# Reshaping a nanobody's contacts with an L7Ae-family ribosomal protein

The target is an L7Ae/L30e/S12e/Gadd45 family ribosomal protein from Bacillota, and the sequence shown may be one domain of it.

Target sequence, numbered from its first residue: MVNKIYSMIGIANRAGYLKVGETACVNAIKKNKAKIVLIADDASFNTKKKFVNMCNSKNIAFKIFGKKDEIGYSIGKSSISILAVCNNEFLNGFLKLFDGVSPENN

Starting nanobody, also numbered sequentially: QVQLQESGGGLVQAGGSLRLSCAASGSNFPFYPAGWYRQAPGKEREFVATIVSNGGTNYADSVKGRFTISRDNAKNTVYLQMNSLKPEDTAVYYCAVSLLYLPGGKGPPDYWGQGTQVTVSS

Backbone model:
């Protein structure tokens, strides 16, 4: 299930629907282009606080998920703490996958 | 993984007050939306209140003005102050945490506590 999420990140990137890294994600959030923000579970405390607060203030969906190195690998980069998904159909795809990772879902 | 344990429930007369506490584990607790839900006998579990990491709150209409949710991220704890209690507030109260924030703090919870009984007598 986790591998499906990393695979969808790669697909969304190749389709041109990801903003990658802190500066691009801040811009996408401020311009209301971000549909969901993905925050690496091993991102620094300050990075998590910054983006969680921004998403709360702009009423944008977010998920804390995965590891920086694996997220980076899925898009051909070394380490990525923050992604913004900027497309509604991919948003729905990610929500479906996250629902399938629920502790109560077999 | 987040483990949640509620406390502070009990029997109280109508018009009284109770304060529920929820101890949470995990280093990411301060970033997660947290909330309280309740389930009366024979009824579906219903939303009571949520709080997000920056202190933003939402309440069910039935409890607005009477209940206050708060959190202490340094203690990994969420609170529900319940004032002006009514017999219809009788329920098992559950602490819950969502690992997915949806607009308005309405994402489905991923982790639940065991619940604490609140009984309001007339």
């Amino acid at each position: 299930m986790v591998n499906k999420i990393y695979s969808m990140i790669g697909i969304a990137n190749r389709a041109g629907y990801l903003k990658v890294g802190e500066t691009a994600c801040v811009n996408a959030i401020k311009k209301n282009k971000a549909k969901i923000v993905l925050i690496a579970d091993d991102a620094s405390f300050n990075t998590k606080k910054k983006f969680v607060n921004m998403c709360n203030s702009k009423n944008i969906a977010f998920k804390i998920f995965g590891k920086k190195d694996e997220i980076g690998y899925s898009i051909g980069k070394s380490s990525i703490s923050i992604l913004a998904v900027c497309n509604n159909e991919f948003l729905n795809g990610f929500l479906k996958l996250f629902d399938g990772v629920s502790p109560e879902n077999n | 993984q987040v483990q949640l344990q509620e406390s502070g429930g009990g029997l109280v007369q109508a018009g009284g007050s109770l304060r529920l506490s929820c101890a949470a584990s995990g280093s990411n607790f301060p970033f997660y939306p947290a909330g309280w839900y309740r389930q009366a006998p024979g009824k579906e579990r219903e939303f009571v209140a949520t709080i997000v990491s920056n202190g933003g709150t939402n309440y069910a209409d039935s409890v607005k003005g009477r209940f206050t949710i708060s959190r202490d991220n340094a203690k990994n704890t969420v609170y529900l102050q319940m004032n002006s209690l009514k017999p219809e507030d009788t329920a098992v109260y559950y602490c819950a945490v969502s690992l997915l924030y949806l607009p308005g703090g309405k994402g489905p919870p991923d982790y639940w506590g065991q619940g604490t009984q609140v009984t309001v007598s007339s």

Every structure and every binding outcome below was computed from predicted interfaces; none has been measured in the laboratory.

## Round 1: Phe31Met/Gly56Arg

This round replaced Phe31 in CDR1 with methionine and Gly56 in CDR2 with arginine. The pair outperformed the starting design in silico and became the reference.

Phe31 had packed against the target's Phe45, Lys48, Lys49, Val52 and Ile64. Met31 kept all of that surface except Ile64. Gly56 had no steady contact with the target, whereas the Arg56 side chain hydrogen-bonded to the backbone of target Asn56 and to target Asn59. Elsewhere, the binder's Asn28 lost its hydrogen bonds to Asp41 and Lys48, and the backbone of Gly104 lost one to Asn59. The new polar contacts of Arg56 may have outweighed those losses, but the two substitutions came together, so neither can be credited alone.

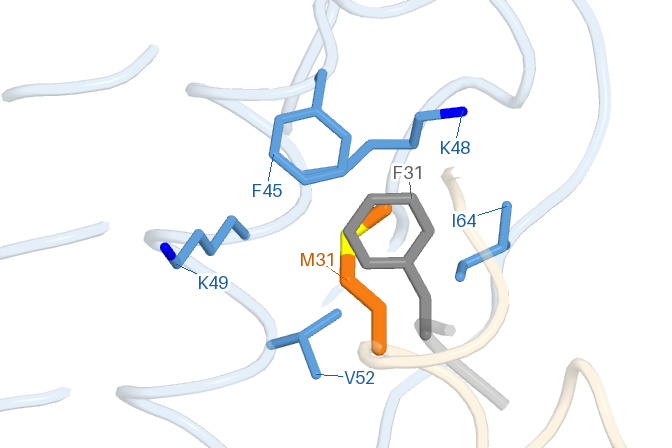
Close-up of Phe31Met, with the old side chain in gray, the new one in orange, and the target's Phe45, Lys48, Lys49, Val52 and Ile64 in blue. Only one of the repeated predictions is pictured each time, with dashes for its possible hydrogen bonds; some don't hold up in repeat predictions, and the text doesn't count them.

## Round 2: Asn28Arg

Here Asn28, in CDR1, became arginine. The variant underperformed the reference in silico, so asparagine stayed.

In the reference, Asn28 made only slight contact with the target's Phe45 and Lys48. Arg28 formed a salt bridge with Asp41, but it also brought its positive charge close to that of Lys48. Met31 lost its packing on target Val52 as well. A likely reason is that repulsion from Lys48 offset the attraction to Asp41.

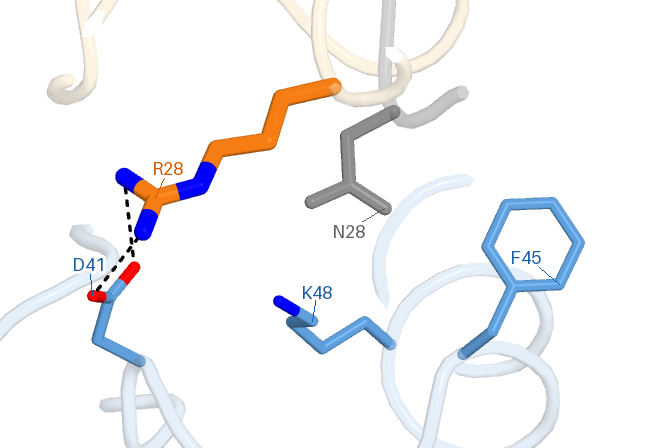
Close-up of Asn28Arg, with the target's Asp41, Phe45 and Lys48.

## Round 3: Arg56Phe

Arg56, the CDR2 residue introduced in the first round, was changed to phenylalanine. In silico, this variant also underperformed the reference, and Arg56 was kept.

The arginine side chain had been hydrogen-bonding to the backbone of target Asn56 and to target Asn59. Phe56 lost both interactions and only grazed Asn56. Some polar contacts returned elsewhere: Asn28 again hydrogen-bonded to Asp41 and Lys48, and the backbone of Gly104 to Asn59. Pro33, however, lost its packing on the target's Phe62. The probable problem is that an aromatic ring without polar groups cannot replace arginine's hydrogen bonds to this asparagine-rich surface.

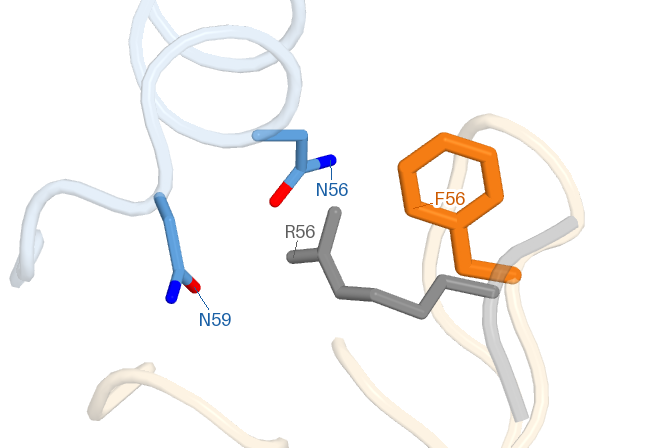
Close-up of Arg56Phe, with the target's Asn56 and Asn59.

## Round 4: Arg56Ser

The same CDR2 position was then given serine. This variant underperformed by a wide margin in silico, and the reference was unchanged.

Ser56 made no steady contact with the target, so the hydrogen bonds of Arg56 to Asn56 and Asn59 were gone. Asn28 regained a hydrogen bond to Lys48, while Met31 lost its packing on target Val52. Serine is polar, but it is probably too short to reach what arginine reached.

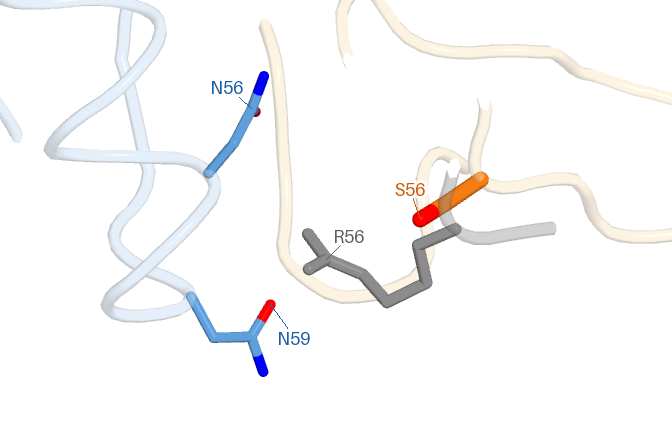
Close-up of Arg56Ser, with the target's Asn56 and Asn59.

## Round 5: Asn54Tyr/Arg56Ile

Two CDR2 residues changed together: Asn54 to tyrosine and Arg56 to isoleucine. The double variant underperformed the reference in silico, and neither substitution was carried forward.

Asn54 had lightly touched the target's Asn56 and Ser57; Tyr54 packed on Lys49 instead. Ile56 packed on target Asn56 but gave up the hydrogen bonds that Arg56 had made. In CDR3, Tyr101 also lost its packing on the target's Ile60. The loss of arginine's polar contacts is a plausible cause, though the round cannot separate the effect of Ile56 from that of Tyr54.

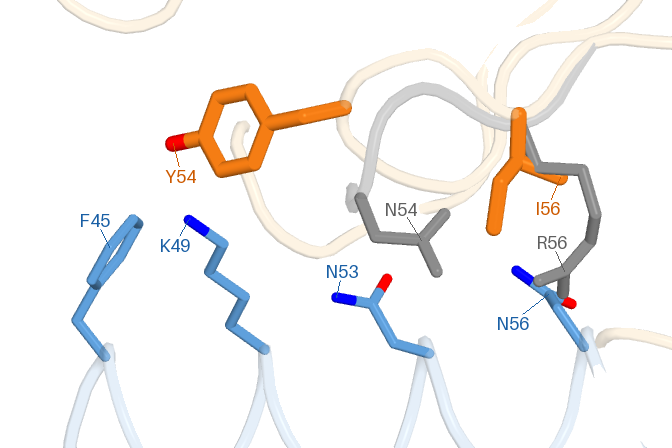
Close-up of Asn54Tyr/Arg56Ile, with the old binder laid onto the new pose and the target's Phe45, Lys49, Asn53 and Asn56 drawn.

## Round 6: Pro103Ser

Pro103, in CDR3, was replaced with serine. The result fell far below the reference in silico, so proline remained.

Pro103 had packed against the target's Asn59 and Ala61. Ser103 exchanged that packing for a hydrogen bond to Asn59, and nearby Pro108 gained packing on Asp99. The new polar contact evidently did not compensate in the prediction, perhaps because serine offers less nonpolar surface to Ala61.

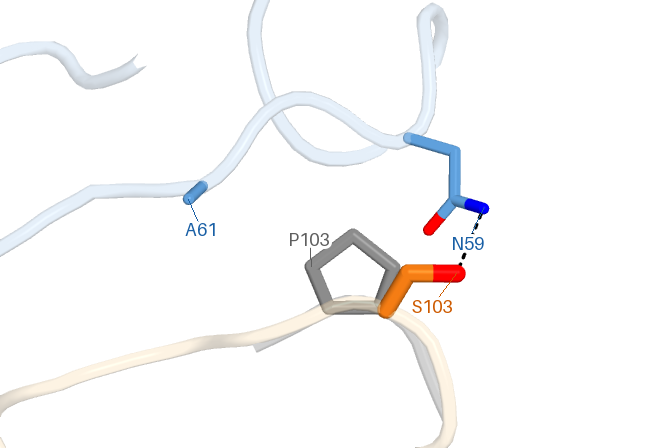
Close-up of Pro103Ser, with the target's Asn59 and Ala61.

## Round 7: Leu100Lys/Asp110Thr

This round made two changes in CDR3, Leu100 to lysine and Asp110 to threonine. Together they underperformed severely in silico, and the reference stood.

In the reference, Leu100 packed on the target's Lys63, and Asp110 lightly touched the same lysine. The variant's placement on the target could not be predicted with confidence, so its new contacts cannot be interpreted. One reasonable inference is charge: the pair added a positive side chain and removed a negative one near Lys63. The shares of the two substitutions remain unknown.

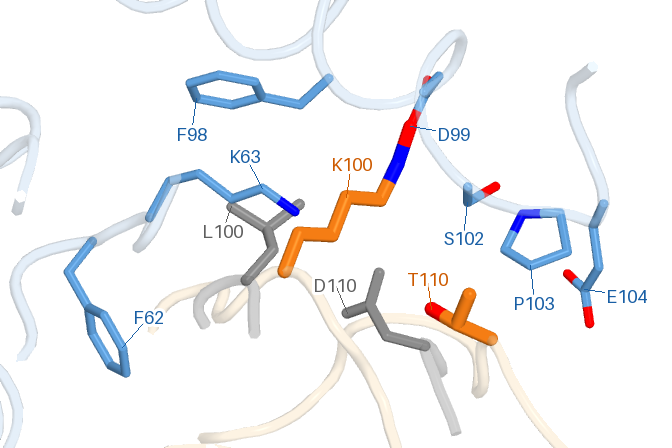
Close-up of Leu100Lys/Asp110Thr, with the target's Phe62, Lys63, Phe98, Asp99, Ser102, Pro103 and Glu104.

## Round 8: Leu102Val

Leu102, another CDR3 residue, became valine. In silico the variant performed on a par with the reference, which was left as it was.

Leu102 had packed on the target's Leu95, and Val102 did the same. Pro108 also gained packing on Asp99, with no clear predicted benefit. Both side chains are nonpolar, and the slightly smaller one was apparently enough to cover Leu95.

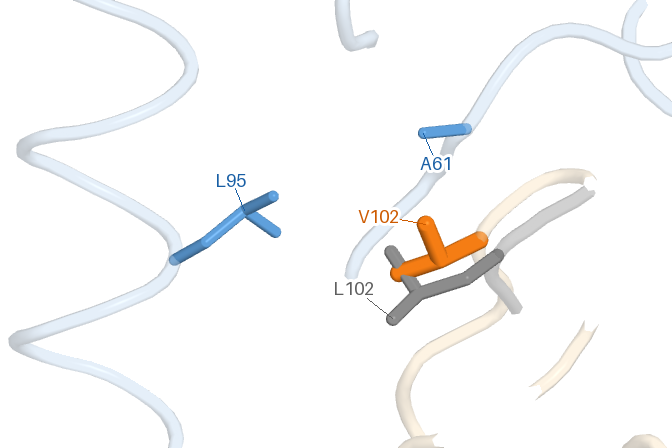
Close-up of Leu102Val, with the target's Ala61 and Leu95.

## Round 9: Pro33Lys

Pro33, in CDR1, was changed to lysine. The variant underperformed in silico, and proline was retained.

Pro33 had packed on the target's Phe62. Lys33 left that ring and only brushed Asn106, while the whole binder shifted in its predicted pose. The shift brought some gains: Asn28 hydrogen-bonded to Lys48, Leu99 packed on Ile64, and Tyr101 packed on Asn59. It also cost the binder's Val52 its packing on target Asn56, and Arg56 its hydrogen bond to Asn59. A charged lysine is probably a poor partner for the nonpolar surface around Phe62.

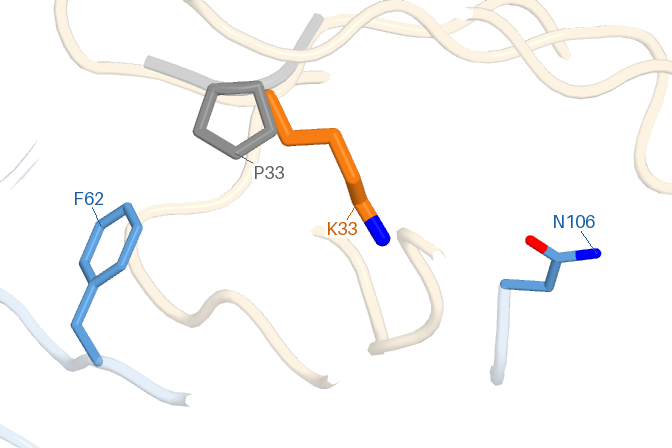
Close-up of Pro33Lys, with the target's Phe62 and Asn106.

## Round 10: Pro103Met

Position 103 in CDR3 was revisited, this time with methionine in place of proline. This too fell far short of the reference in silico, and Pro103 stayed.

The packing of Pro103 on the target's Asn59 and Ala61 was reduced to a faint contact with Asn59. Methionine is nonpolar, so lack of greasy character cannot be the explanation here. More likely, its long, flexible side chain did not settle where the compact proline ring had fitted.

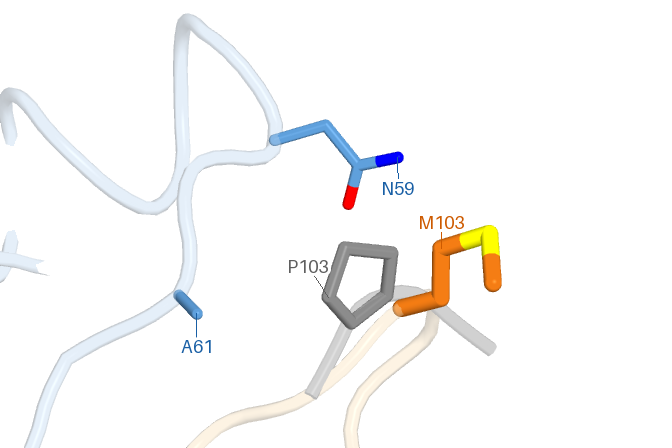
Close-up of Pro103Met, with the target's Asn59 and Ala61.

## Round 11: Tyr101Gly

Tyr101, in CDR3, was cut back to glycine. The variant underperformed the reference by a large margin in silico and was not adopted.

Tyr101 had hydrogen-bonded to the target's Asn59, packed on Ile60 and Phe62, and paired backbone to backbone with Phe62. Gly101 kept only the backbone pairing. Asn28 regained hydrogen bonds to Asp41 and Lys48, and Met31 packed on Ile64, but Pro33 lost Phe62 and Leu99 lost its backbone pairing with Ile64. The simplest inference is that glycine, having no side chain, could not supply the tyrosine's aromatic packing and polar contact.

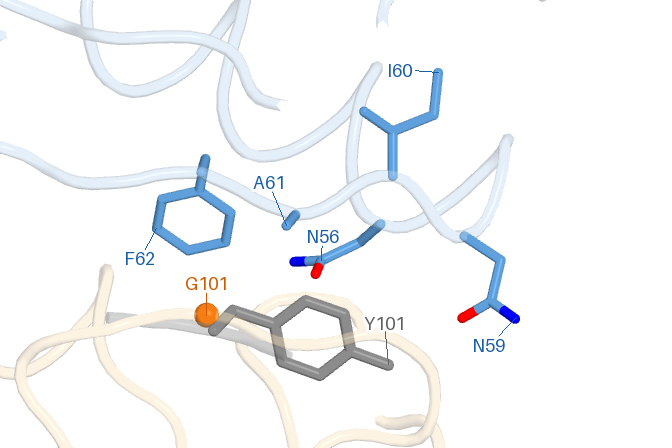
Close-up of Tyr101Gly, with the target's Asn56, Asn59, Ile60, Ala61 and Phe62.

## Round 12: Ser27Leu

Ser27, at the start of CDR1, was replaced with leucine. Predicted performance dropped below that of the reference, so serine was kept.

Ser27 had barely reached the target's Phe45, and Leu27 made no steady contact at all. So small a loss does not fully explain the result. Possibly the larger nonpolar side chain was simply left without a partner on the target.

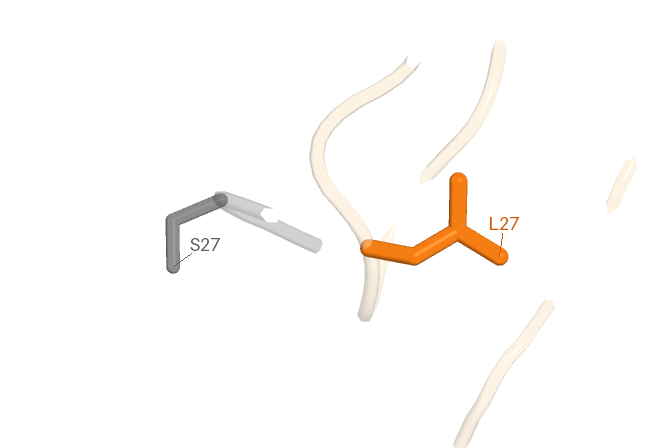
Close-up of Ser27Leu, with the old binder laid onto the new pose; no target residue is close enough to be drawn.

## Round 13: Asp110Leu

Asp110, in CDR3, was changed on its own to leucine. The variant underperformed heavily in silico, and Asp110 remained in the reference.

Asp110 had made only a light contact with the target's Lys63. With leucine there, no reliable placement of the binder on the target was predicted, so there are no new contacts to compare. Losing a negative charge beside Lys63 may have contributed, but so faint a contact hardly accounts for so large a drop.

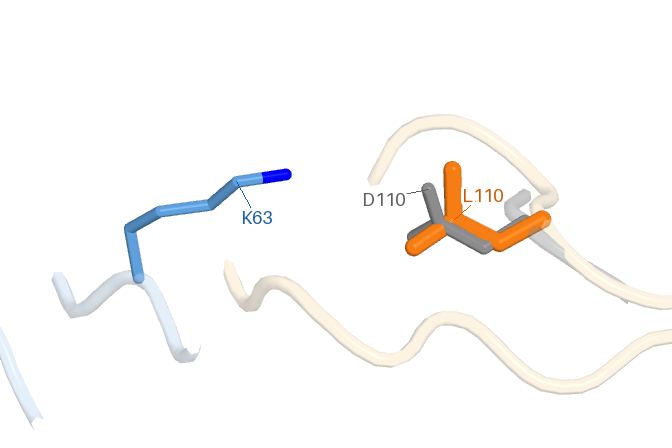
Close-up of Asp110Leu, with the variant laid onto the earlier design's pose and the target's Lys63 drawn.

## Round 14: Ser53Arg

Ser53, in CDR2, became arginine. This variant outperformed the reference in silico and replaced it, so Arg53 was carried forward.

Ser53 had hydrogen-bonded to target Asn56. Arg53 instead hydrogen-bonded to target Asn53 and packed on Lys49 and target Val52, despite bringing its positive charge close to that of Lys49. Around it, the backbone of the binder's Asn54 gained a hydrogen bond to target Asn56, and Asn28 regained one to Lys48. Arginine's length probably let it cover more of this helical surface than serine could, enough to outweigh the unfavorable charge in the prediction.

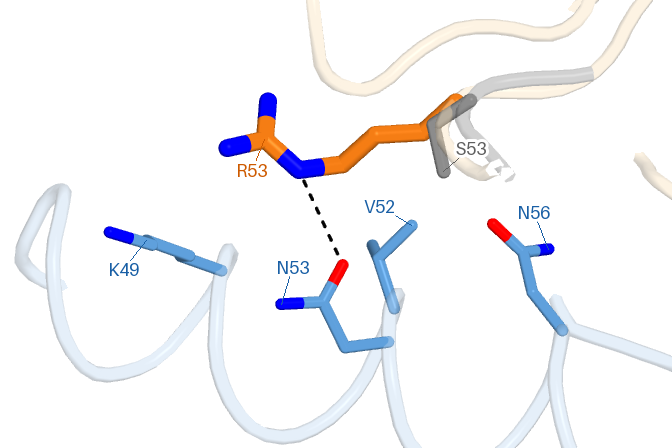
Close-up of Ser53Arg, with the target's Lys49, Val52, Asn53 and Asn56.

## Round 15: Asn28Asp

Position 28 in CDR1 was tried again, now with aspartate in place of asparagine. It outperformed the reference in silico, and Asp28 joined Arg53 in the new one.

Asn28 had been hydrogen-bonding to the target's Lys48. Asp28 turned that into a salt bridge, although its negative charge also lay close to Asp41. This is the mirror image of Arg28, which paired with Asp41 and crowded Lys48. With Lys49 also nearby, this part of the target may favor a negative partner overall, but the contacts alone do not settle why one arrangement was predicted to be better.

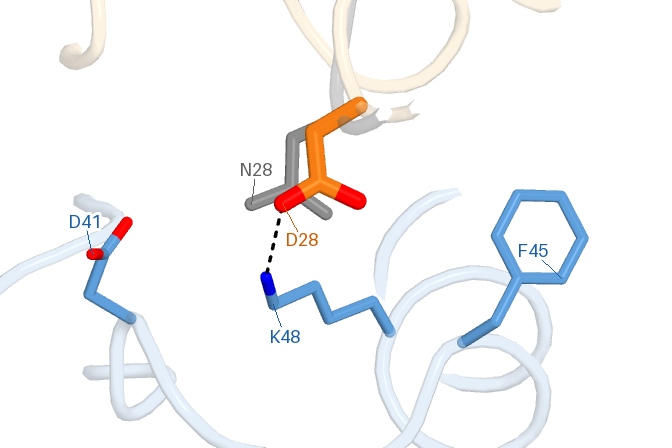
Close-up of Asn28Asp, with the target's Asp41, Phe45 and Lys48.

## Round 16: Leu100Val

Leu100, in CDR3, was shortened to valine. The variant underperformed the reference in silico, and leucine was kept.

In the current reference, Leu100 packed on the target's Lys63, Leu95 and Phe98. Val100 held on to Lys63 and Phe98 but lost Leu95. The smaller side chain probably filled this nonpolar site less completely.

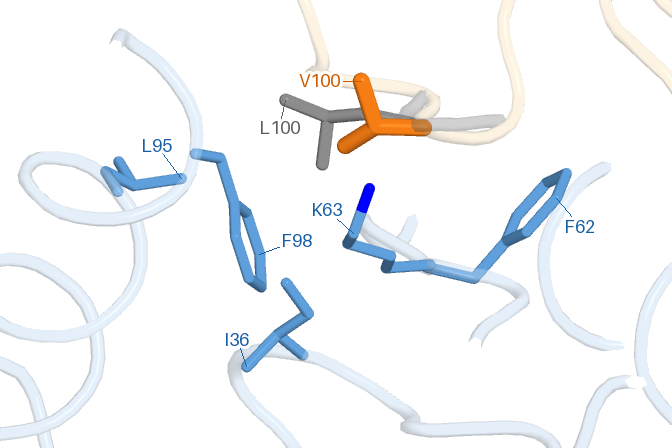
Close-up of Leu100Val, with the target's Ile36, Phe62, Lys63, Leu95 and Phe98.

## Round 17: Pro33Val

Pro33, in CDR1, was changed to valine. The two designs were nearly level in silico, and the reference kept its proline.

Pro33 had packed on the target's Phe62, while Val33 touched it only lightly. Leu99 gained packing on Ile64, which may have balanced the loss. Valine's nonpolar character also seems easier to accommodate here than lysine's charge.

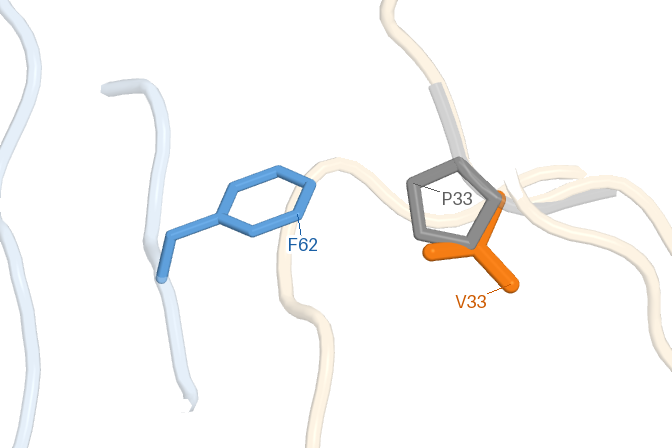
Close-up of Pro33Val, with the target's Phe62.

## The final design

The best design overall was the one reached with Asn28Asp. It carries Asn28Asp, Phe31Met, Ser53Arg and Gly56Arg, and it far outperformed the starting nanobody in silico.

Final nanobody sequence: QVQLQESGGGLVQAGGSLRLSCAASGSDFPMYPAGWYRQAPGKEREFVATIVRNGRTNYADSVKGRFTISRDNAKNTVYLQMNSLKPEDTAVYYCAVSLLYLPGGKGPPDYWGQGTQVTVSS

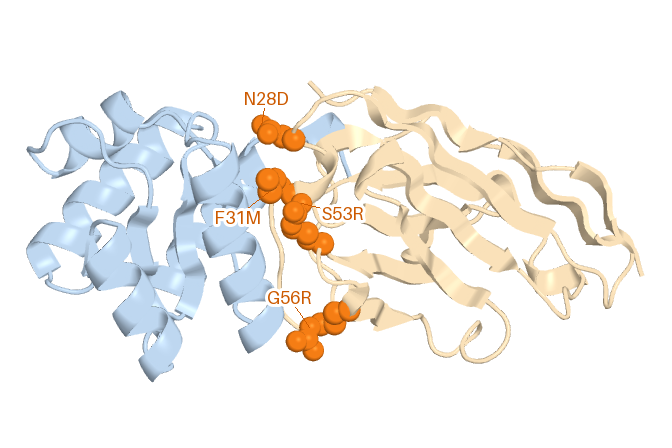
The whole final complex, with the target in pale blue, the binder in pale orange, and the side chains that differ from the start shown as orange spheres.

## What this target wants from a binder

The predictions favor a CDR3 that presents a nonpolar, well-fitted surface to the target's Ala61, Phe62, Lys63, Leu95 and Phe98. Tyr101 is central, combining aromatic packing with a hydrogen bond to Asn59, and removing its side chain was heavily penalized. Position 100 favors leucine over the smaller valine; lysine there was tested only alongside a change at position 110. Position 102 tolerates either leucine or valine. Position 103 favors proline, since neither a small polar residue nor a flexible nonpolar one replaced it.

In CDR2, the predictions favor long side chains that can also form hydrogen bonds along the asparagine-rich helix and the neighboring loop. Arg53 was supported by a substitution made alone. Arg56 arrived together with Met31, so its initial benefit is unproven, but phenylalanine and serine both did worse in its place, as did isoleucine when paired with Tyr54.

In CDR1, an acid at position 28 is favored facing Lys48, and arginine is not. Met31 packs well beside that lysine, though its own contribution was never isolated. Position 33 accepts proline or valine against Phe62, but lysine was unfavorable.

The predictions also advise keeping Asp110, even though its visible contact is slight, and avoiding leucine at position 27. A new hydrogen bond or salt bridge was no guarantee of a better prediction: Ser103 and Arg28 each gained one and still fell behind. What matters is what the new side chain gives up, and which charges it comes to sit beside.